Side-chain chemistry of a nanobody against a DUF1801 protein

How can one binder satisfy a surface that is both oily and charged? The target, a DUF1801 domain-containing protein from Burkholderiales, presents helices and loops where hydrophobic side chains mingle with acidic, basic and other polar groups. Covering the former is generally favorable, while burying the latter costs energy unless they find new partners.

The target sequence is: MPATYAAIKRAVIDVVDDFASKDDVVDNYKPSGGKLYDAKTKLITLYINDPVLAMMPIRFNKALRKVAGSGWKNVGSLDLMKKKTIGDLIKLACSAAKVTVSAGEPT

The starting nanobody is: DVQLVESGGGLVQAGGSLRLSCAASGFTYKPFLDYWGRQAPGKGREWVSGIEVRGGDIAYASSVKGRFTISRDNAKNTLYLQMNNLKPEDTALYYCVKLVYTGGSGGRPIRQNDYWGQGTQVTVSS

Computed backbone of the complex, before any changes:
């Protein structure tokens, strides 16, 4: 099946959650039935800074390859560092999977 | 009480080698990410190398790749940085950082969730 924006978004969010700090003292993001993560979520509010992003590639590539298939182009630490939001990661993943982001699909 | 103590720094001539250690004690939190950073005079802090503890994934800054090797001894809870072919631009205070989870919701004591050592000085003479 071809890769979709929805599958990529879900995979990116799952990787972000795996690396996120789950701090209940400050701005704890616990939406009804799950996580309060979307494209606008700032990575620093989840304690995901450049050192954490530098360490993501293996898990990021593994998760995204499962939904993007054989067309996935691996990303490296330099591709991930300096990203600010989950939307930035979704945009990177869509580019690496050769998936066009449509109007109304947040990044 | 968690303590991180770096050792192994010193003065070395260019081309030389040093091995840094970061011994952790008092550890009651789940480890997530161990890394080395450095701060040279007149510069900001620079990430050098890290290990994602759960999967063992390792990454290096491009300025040190091929010359530095990070490793971890899980039994001793000690992080190492082997530094070969040292250059004057490697001169810096080297510090280790541990990112941990403190038991999830209701158990996390610090918003930044980082533990820092005091650092060990590395000086590379030309």
């Amino acid at each position: 099946m071809p890769a979709t924006y929805a599958a990529i978004k879900r995979a990116v969010i799952d990787v972000v959650d795996d690396f996120a700090s789950k701090d209940d003292v400050v701005d704890n993001y616990k939406p009804s039935g799950g996580k309060l993560y979307d494209a606008k979520t700032k990575l620093i509010t989840l304690y995901i800074n450049d050192p954490v992003l530098a360490m993501m590639p293996i898990r990021f590539n593994k998760a995204l390859r499962k939904v993007a298939g054989s067309g996935w182009k691996n990303v490296g630490s330099l591709d991930l560092m300096k990203k600010k939001t989950i939307g930035d990661l979704i945009k990177l993943a869509c580019s690496a999977a050769k998936v066009t982001v449509s109007a109304g699909e947040p990044t | 009480d968690v303590q991180l103590v770096e050792s192994g720094g010193g003065l070395v001539q260019a081309g030389g080698s040093l091995r840094l250690s970061c011994a952790a004690s008092g550890f009651t939190y789940k480890p997530f990410l161990d890394y080395w950073g450095r701060q040279a005079p007149g510069k900001g802090r620079e990430w050098v190398s890290g290990i994602e503890v759960r999967g063992g994934d390792i990454a290096y800054a491009s300025s040190v790749k091929g010359r530095f090797t990070i490793s971890r001894d899980n039994a001793k809870n000690t992080l190492y940085l082997q530094m070969n072919n040292l250059k004057p631009e490697d001169t810096a205070l080297y510090y280790c950082v541990k990112l941990v989870y403190t038991g999830g919701s209701g158990g996390r004591p610090i918003r930044q969730n980082d533990y820092w050592g005091q650092g060990t000085q590395v000086t590379v003479s030309s």

All structures and outcomes here are computed rather than measured, with each effect drawn from a comparison of predicted interfaces. Numbering runs sequentially along each chain and follows no antibody scheme. Every swap is in the binder, and each mutant is built on and compared with the reference, the best design so far.

1. Problem: What consequence does Arg111Leu, in CDR3, have for binding? Solution: Predicted binding becomes weaker, so the starting design remains the reference. Arg111 rests against target Tyr47, whereas the leucine mutant cannot be placed reliably. Leucine could in principle also cover a ring, so the contacts leave this loss unexplained.

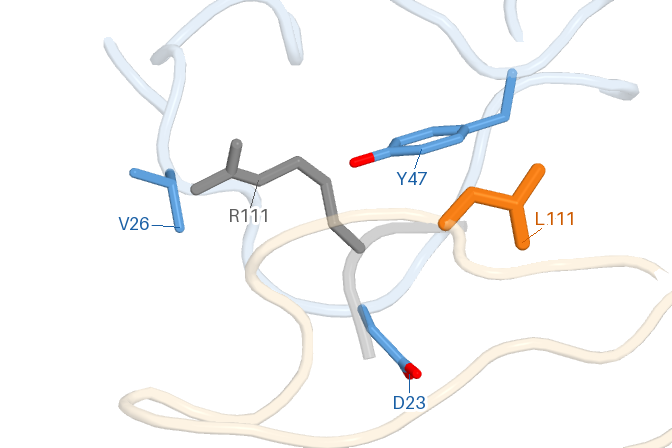
Arg111Leu is shown near target Asp23, Val26 and Tyr47, with the old side chain gray, the new one orange and target residues blue. Throughout, dashed lines are the polar contacts of just the one model drawn; the description keeps to bonds found in a majority of the models.

2. Problem: Does Ile110Phe + Gln112Arg, in CDR3, leave binding better or worse? Solution: Better, by prediction, and both swaps are kept. Ile110 only grazes target Asp23, while Phe110 lies against it and adds a backbone hydrogen bond. Gln112 scarcely reaches target Tyr47, while Arg112 meets target Ser21 and Tyr47 and hydrogen-bonds to the target backbone at Phe19, Ala20 and Tyr47. Arginine's long reach and multiple donors plausibly suit these backbone groups, though either swap could supply the gain.

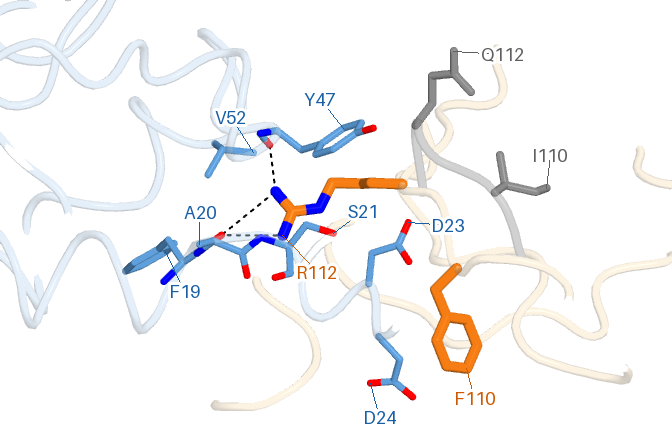
Ile110Phe + Gln112Arg is shown with target Phe19, Ala20, Ser21, Asp23 and Tyr47.

3. Problem: Does Tyr35Gly, in CDR1, render the binder less effective? Solution: Yes, far less effective in the prediction, and it is dropped. Tyr35 sits against target Pro51, and with glycine no dependable arrangement emerges. Aromatic rings pair well with proline, so removing the side chain probably takes away useful support.

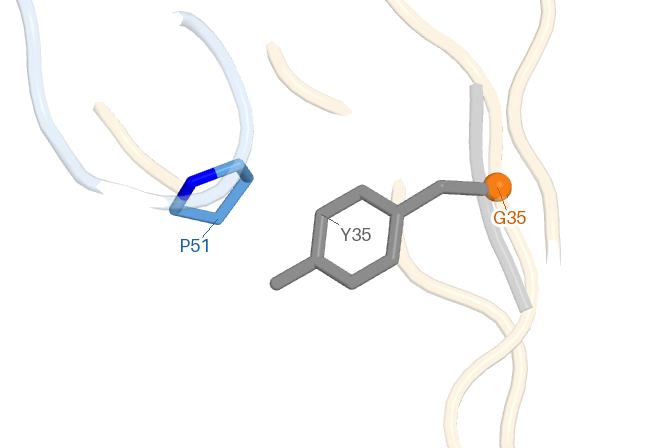
Tyr35Gly is shown beside target Pro51, with the mutant laid onto the earlier design's pose.

4. Problem: What does Arg108Tyr + Arg111Pro, in CDR3, do to binding? Solution: Modelled binding becomes much stronger, and this mutant becomes the reference. Arg108 has no lasting partner in the preceding design, but Tyr108 lies along target Tyr29, Lys30, Pro31 and Ser32, with a backbone hydrogen bond to Ser32. Pro111 settles against target Tyr47, which Arg111 by now only brushes. Binder Pro109 also gains packing against target Leu46 and Tyr47, and binder Tyr101 bonds to the backbone of target Lys22. Proline may shape the loop while tyrosine adds surface, but their contributions cannot be separated.

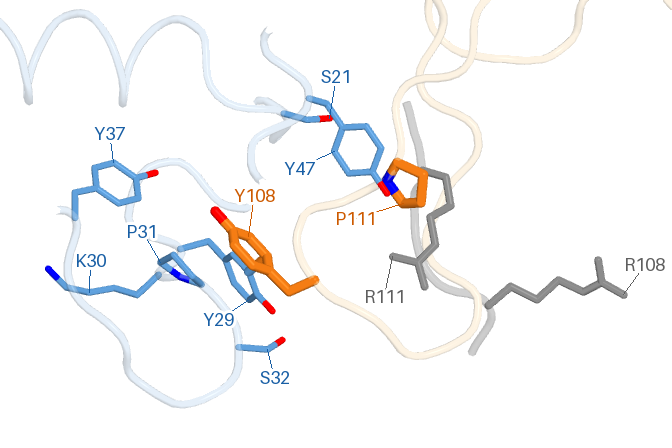
Arg108Tyr + Arg111Pro is shown with target Tyr29 to Ser32 and Tyr47, the old binder laid onto the new pose.

5. Problem: Is binding better or worse with Tyr108Ser + Arg112Tyr, in CDR3? Solution: Far worse, as computed, so the reference stands. Tyr108 covers target Tyr29 to Ser32, and Arg112 bonds to the backbone of target Phe19 and Tyr47. The mutant has no trustworthy placement. Serine offers little surface and tyrosine fewer donors than arginine, so either swap may be responsible.

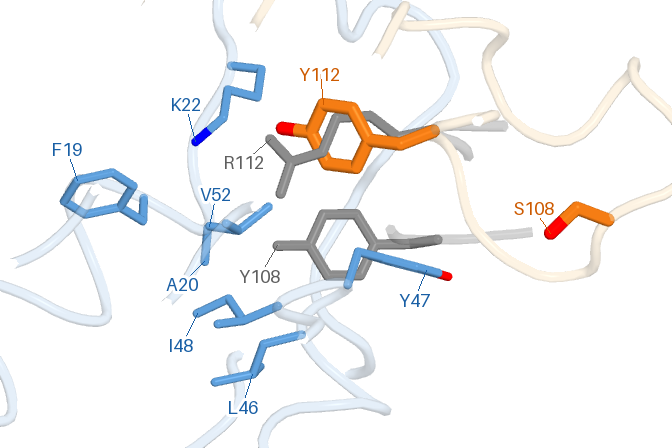
Tyr108Ser + Arg112Tyr is shown with target Phe19, Ala20, Leu46 and Tyr47.

6. Problem: Does Gly50Trp + Arg54Tyr, in CDR2, make the binder less effective? Solution: Yes, predicted binding falls sharply, and neither swap stays. Gly50 just reaches target Met55, while Arg54, despite nearby target Arg59, forms a salt bridge with target Asp18 and bonds to its backbone. The mutant's position is uncertain. Tryptophan may crowd the interface, and tyrosine lacks the charge for that bridge.

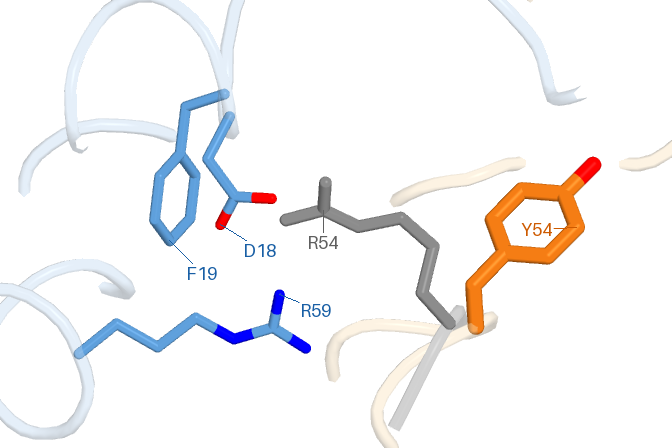
Arg54Tyr is shown with target Asp18, Phe19 and Arg59, the mutant laid onto the earlier design's pose.

7. Problem: How does Tyr101Lys + Arg112His, in CDR3, affect binding? Solution: Binding is expected to be much weaker, and the pair is discarded. Lys101 only skims target Ser21 and Lys22, where Tyr101 fits closely. His112 still meets target Ser21 and Tyr47 but lacks arginine's bonds to the backbone, perhaps because it is shorter. The binder shifts and loses other contacts, including the salt bridge from its Lys30 to target Asp24.

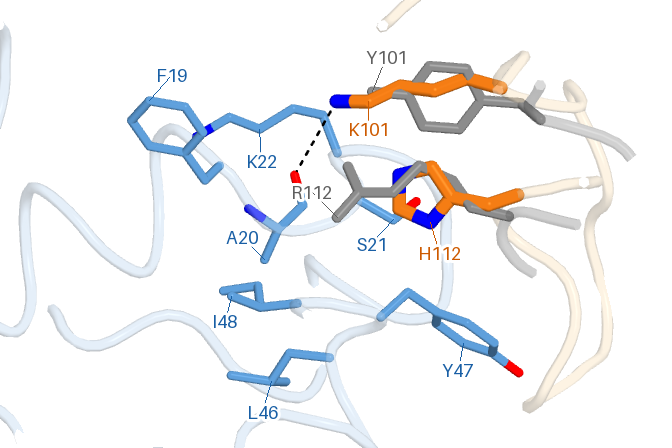
Tyr101Lys + Arg112His is shown with target Phe19, Ser21, Lys22 and Tyr47.

8. Problem: Does Arg54Lys + Asp57Lys, in CDR2, leave binding better or worse? Solution: Much worse in the model, so the reference is unchanged. Arg54 pairs with target Asp18, while Asp57 touches target Ile58 and pairs with target Arg59. No convincing complex emerges for the mutant. Lys57 might repel Arg59, and Lys54 keeps its charge but may not reproduce arginine's hydrogen bonding.

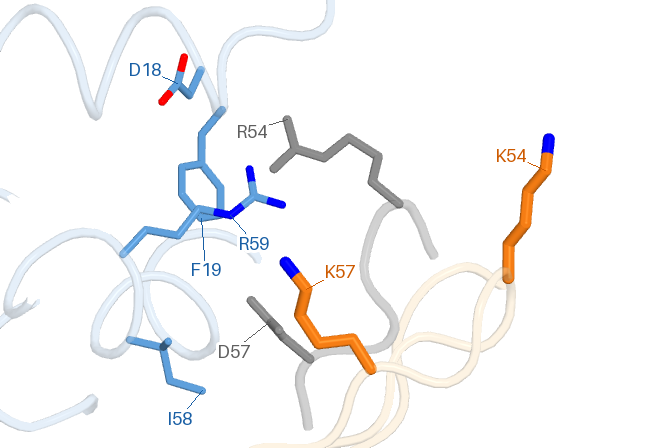
Arg54Lys + Asp57Lys is shown with target Asp18, Phe19, Ile58 and Arg59.

9. Problem: Does Glu52Ser + Tyr108Ser, spanning CDR2 and CDR3, render the binder less effective? Solution: Yes, by a large computed margin, and both are dropped. The mutant cannot be positioned with confidence. Serine presumably replaces neither the salt bridge from Glu52 to target Arg59 nor the broad contact of Tyr108 around target Pro31. Tyr108Ser again has a companion swap, so its own cost is unknown.

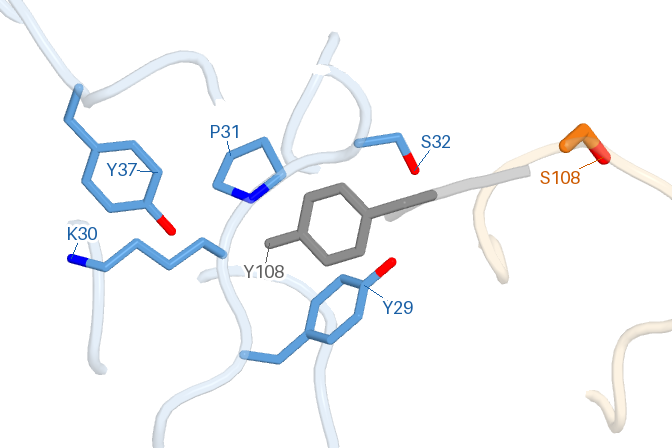
Tyr108Ser is shown with target Tyr29 to Ser32 and Tyr37, the mutant laid onto the earlier design's pose.

10. Problem: What follows from Arg54Pro + Phe110Ser, in CDR2 and CDR3? Solution: Predicted binding becomes far weaker, and the reference holds. Pro54 finds no steady partner in place of arginine's link to target Asp18. Phe110 touches target Val26 and makes a backbone hydrogen bond to target Ser21, whereas Ser110 makes only glancing contacts. Binder Tyr101 also lets go of target Lys22, suggesting that the disturbance spreads.

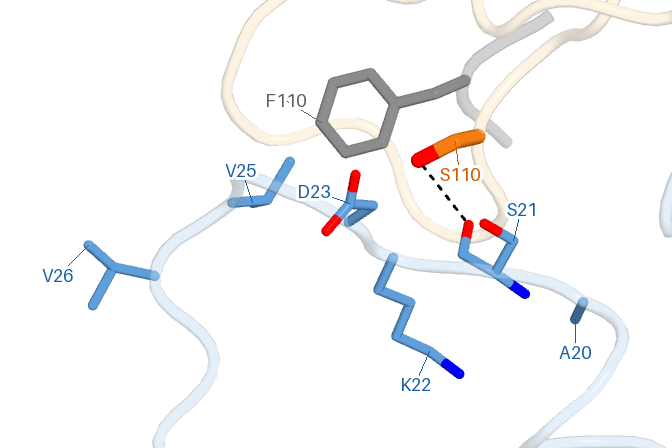
Phe110Ser is shown with target Ala20 to Asp23, Val25 and Val26.

11. Problem: Is binding better or worse with Gly55Arg, in CDR2? Solution: Better, as modelled, and this is the new reference. Gly55 hardly meets target Arg59, whereas Arg55 lies against it and forms a salt bridge with target Asp18. Binder Arg54 and Tyr101 gain bonds to the backbone of target Ser21, and Arg54 no longer sits close to Arg59. These gains apparently outweigh the new pairing of like charges and the lost bridge from binder Glu52 to target Arg59.

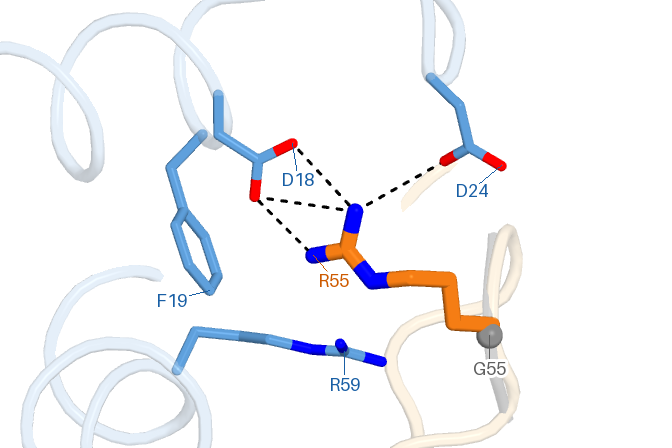
Gly55Arg is shown with target Asp18, Phe19, Asp24 and Arg59.

12. Problem: Does Phe110Gln, in CDR3, make the binder less effective? Solution: No, it is predicted to be about equally effective, and phenylalanine stays. Both residues lie against target Ser21 and Lys22, and Gln110 adds a backbone-to-backbone hydrogen bond with target Ala20. An aromatic ring seems unnecessary beside this polar loop.

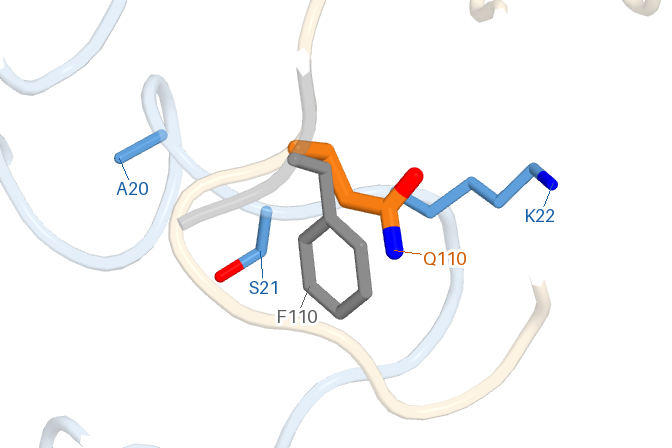
Phe110Gln is shown with target Ala20, Ser21 and Lys22.

13. Problem: What consequence does Tyr35Leu + Arg54Lys, in CDR1 and CDR2, have? Solution: Computed binding becomes much weaker, so neither is kept. Leu35 meets target Met55 instead of Pro51, which binder Leu33 also leaves, although binder Leu99 gains that contact. Lys54 pairs with target Asp27, abandoning arginine's links to target Asp18, Ser21 and Asp23. Preserving hydrophobicity and charge is apparently insufficient when both shapes change.

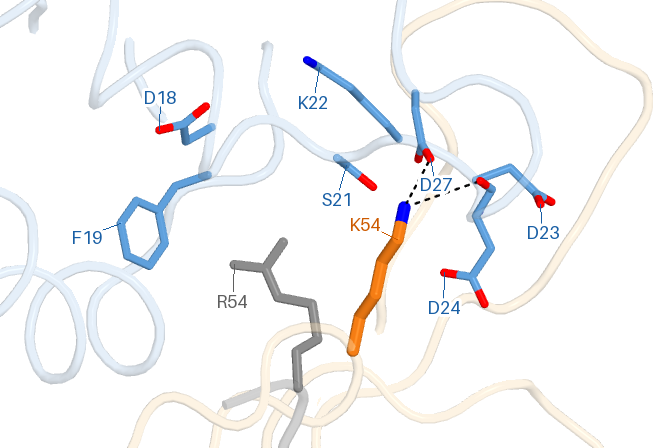
Arg54Lys is shown with target Asp18, Ser21, Asp23 and Asp27.

14. Problem: Does Arg112Ser, in CDR3, leave binding better or worse? Solution: Far worse, by prediction, and arginine is retained. Arg112 bonds to the backbone of target Phe19 and Tyr47, while Ser112 holds nothing consistently. The binder shifts, its Arg54 and Tyr101 lose their bonds to target Ser21, and its Asp57 leaves target Ile58. This lone swap suggests that Arg112 anchors the wider interface.

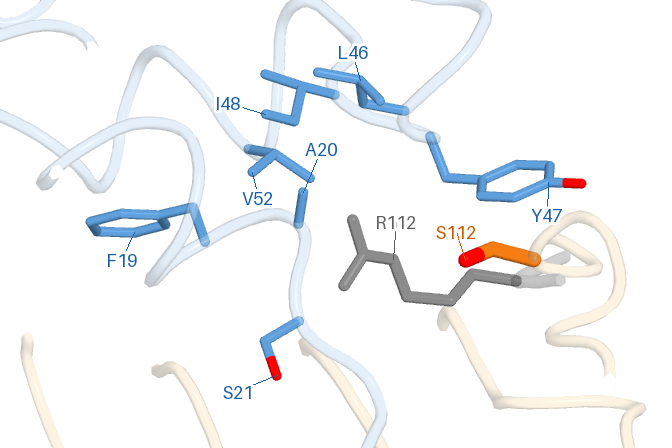
Arg112Ser is shown with target Phe19, Ala20, Ser21 and Tyr47.

15. Problem: Does Tyr101Met + Phe110Ile, in CDR3, render the binder less effective? Solution: No, modelled binding is about equal, and the reference stays. Met101 lacks tyrosine's bond to the backbone of target Ser21 but lies against target Ser21 and Lys22. Ile110 keeps phenylalanine's contact with Lys22, reaches target Asp23 and bonds to Ser21 through its backbone, which may compensate.

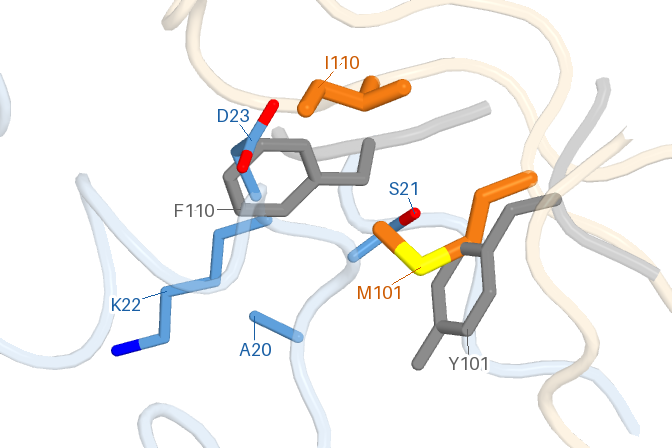
Tyr101Met + Phe110Ile is shown with target Ala20 to Asp23.

16. Problem: What does Lys30Met, in CDR1, do to binding? Solution: Essentially nothing, as computed, so lysine remains. A salt bridge to target Asp23 gives way to packing against target Lys22. Binder Arg54 loses its bonds to target Asp18 and Ser21, while binder Tyr108 gains contact with Ser21. The contacts do not readily explain why these losses are tolerated.

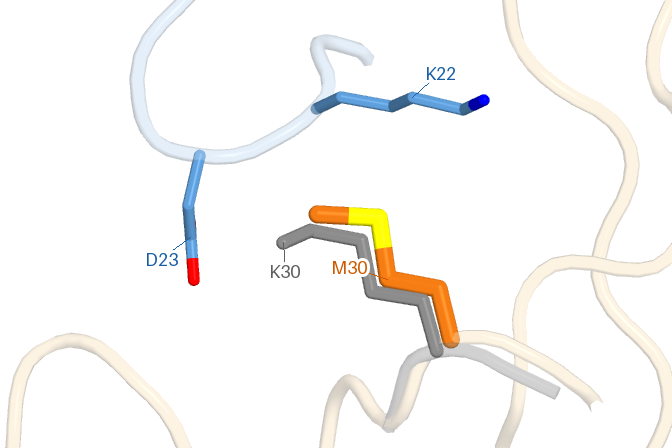
Lys30Met is shown with target Lys22 and Asp23.

The best design overall is mutant 11, carrying Gly55Arg + Arg108Tyr + Ile110Phe + Arg111Pro + Gln112Arg. Its interface is modelled with confidence, and it is predicted to bind far better than the start.

Its sequence is: DVQLVESGGGLVQAGGSLRLSCAASGFTYKPFLDYWGRQAPGKGREWVSGIEVRRGDIAYASSVKGRFTISRDNAKNTLYLQMNNLKPEDTALYYCVKLVYTGGSGGYPFPRNDYWGQGTQVTVSS

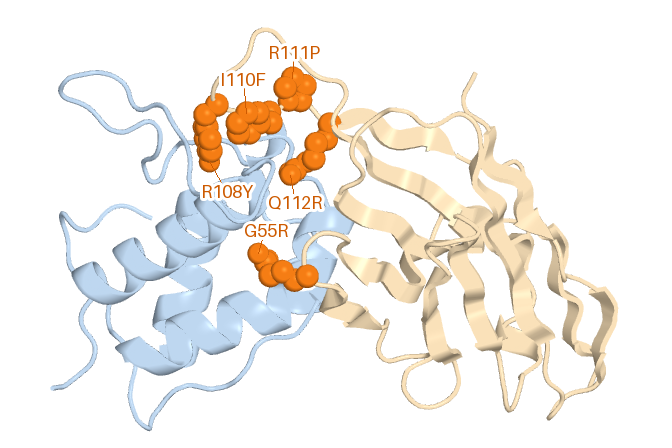
The final complex shows the target in pale blue, the binder in pale orange and side chains that differ from the start as orange spheres.

What, then, does this target want? The predictions favor arginine at binder position 112, donating hydrogen bonds to the backbone of target Phe19 and Tyr47, and arginine at 55, pairing with target Asp18. They also favor binder Tyr35 against target Pro51, beside a hydrophobic patch covered by binder Phe32, Leu33, Trp47 and Ala59.

With support only from paired swaps, they favor binder Tyr108, which ends up against target Leu36, Tyr37 and Leu46, and binder Pro111 on target Tyr47. The same caution applies to keeping binder Arg54 and Asp57 opposite target Asp18 and Arg59. Binder positions 30, 101 and 110 appear more tolerant, accepting some other sizeable side chains along the target loop around Lys22.

The predictions argue against stripping binder positions 35 or 112 down to tiny residues and, less directly, against serine at 108, positive charge at 57, or treating lysine as a substitute for arginine at 54.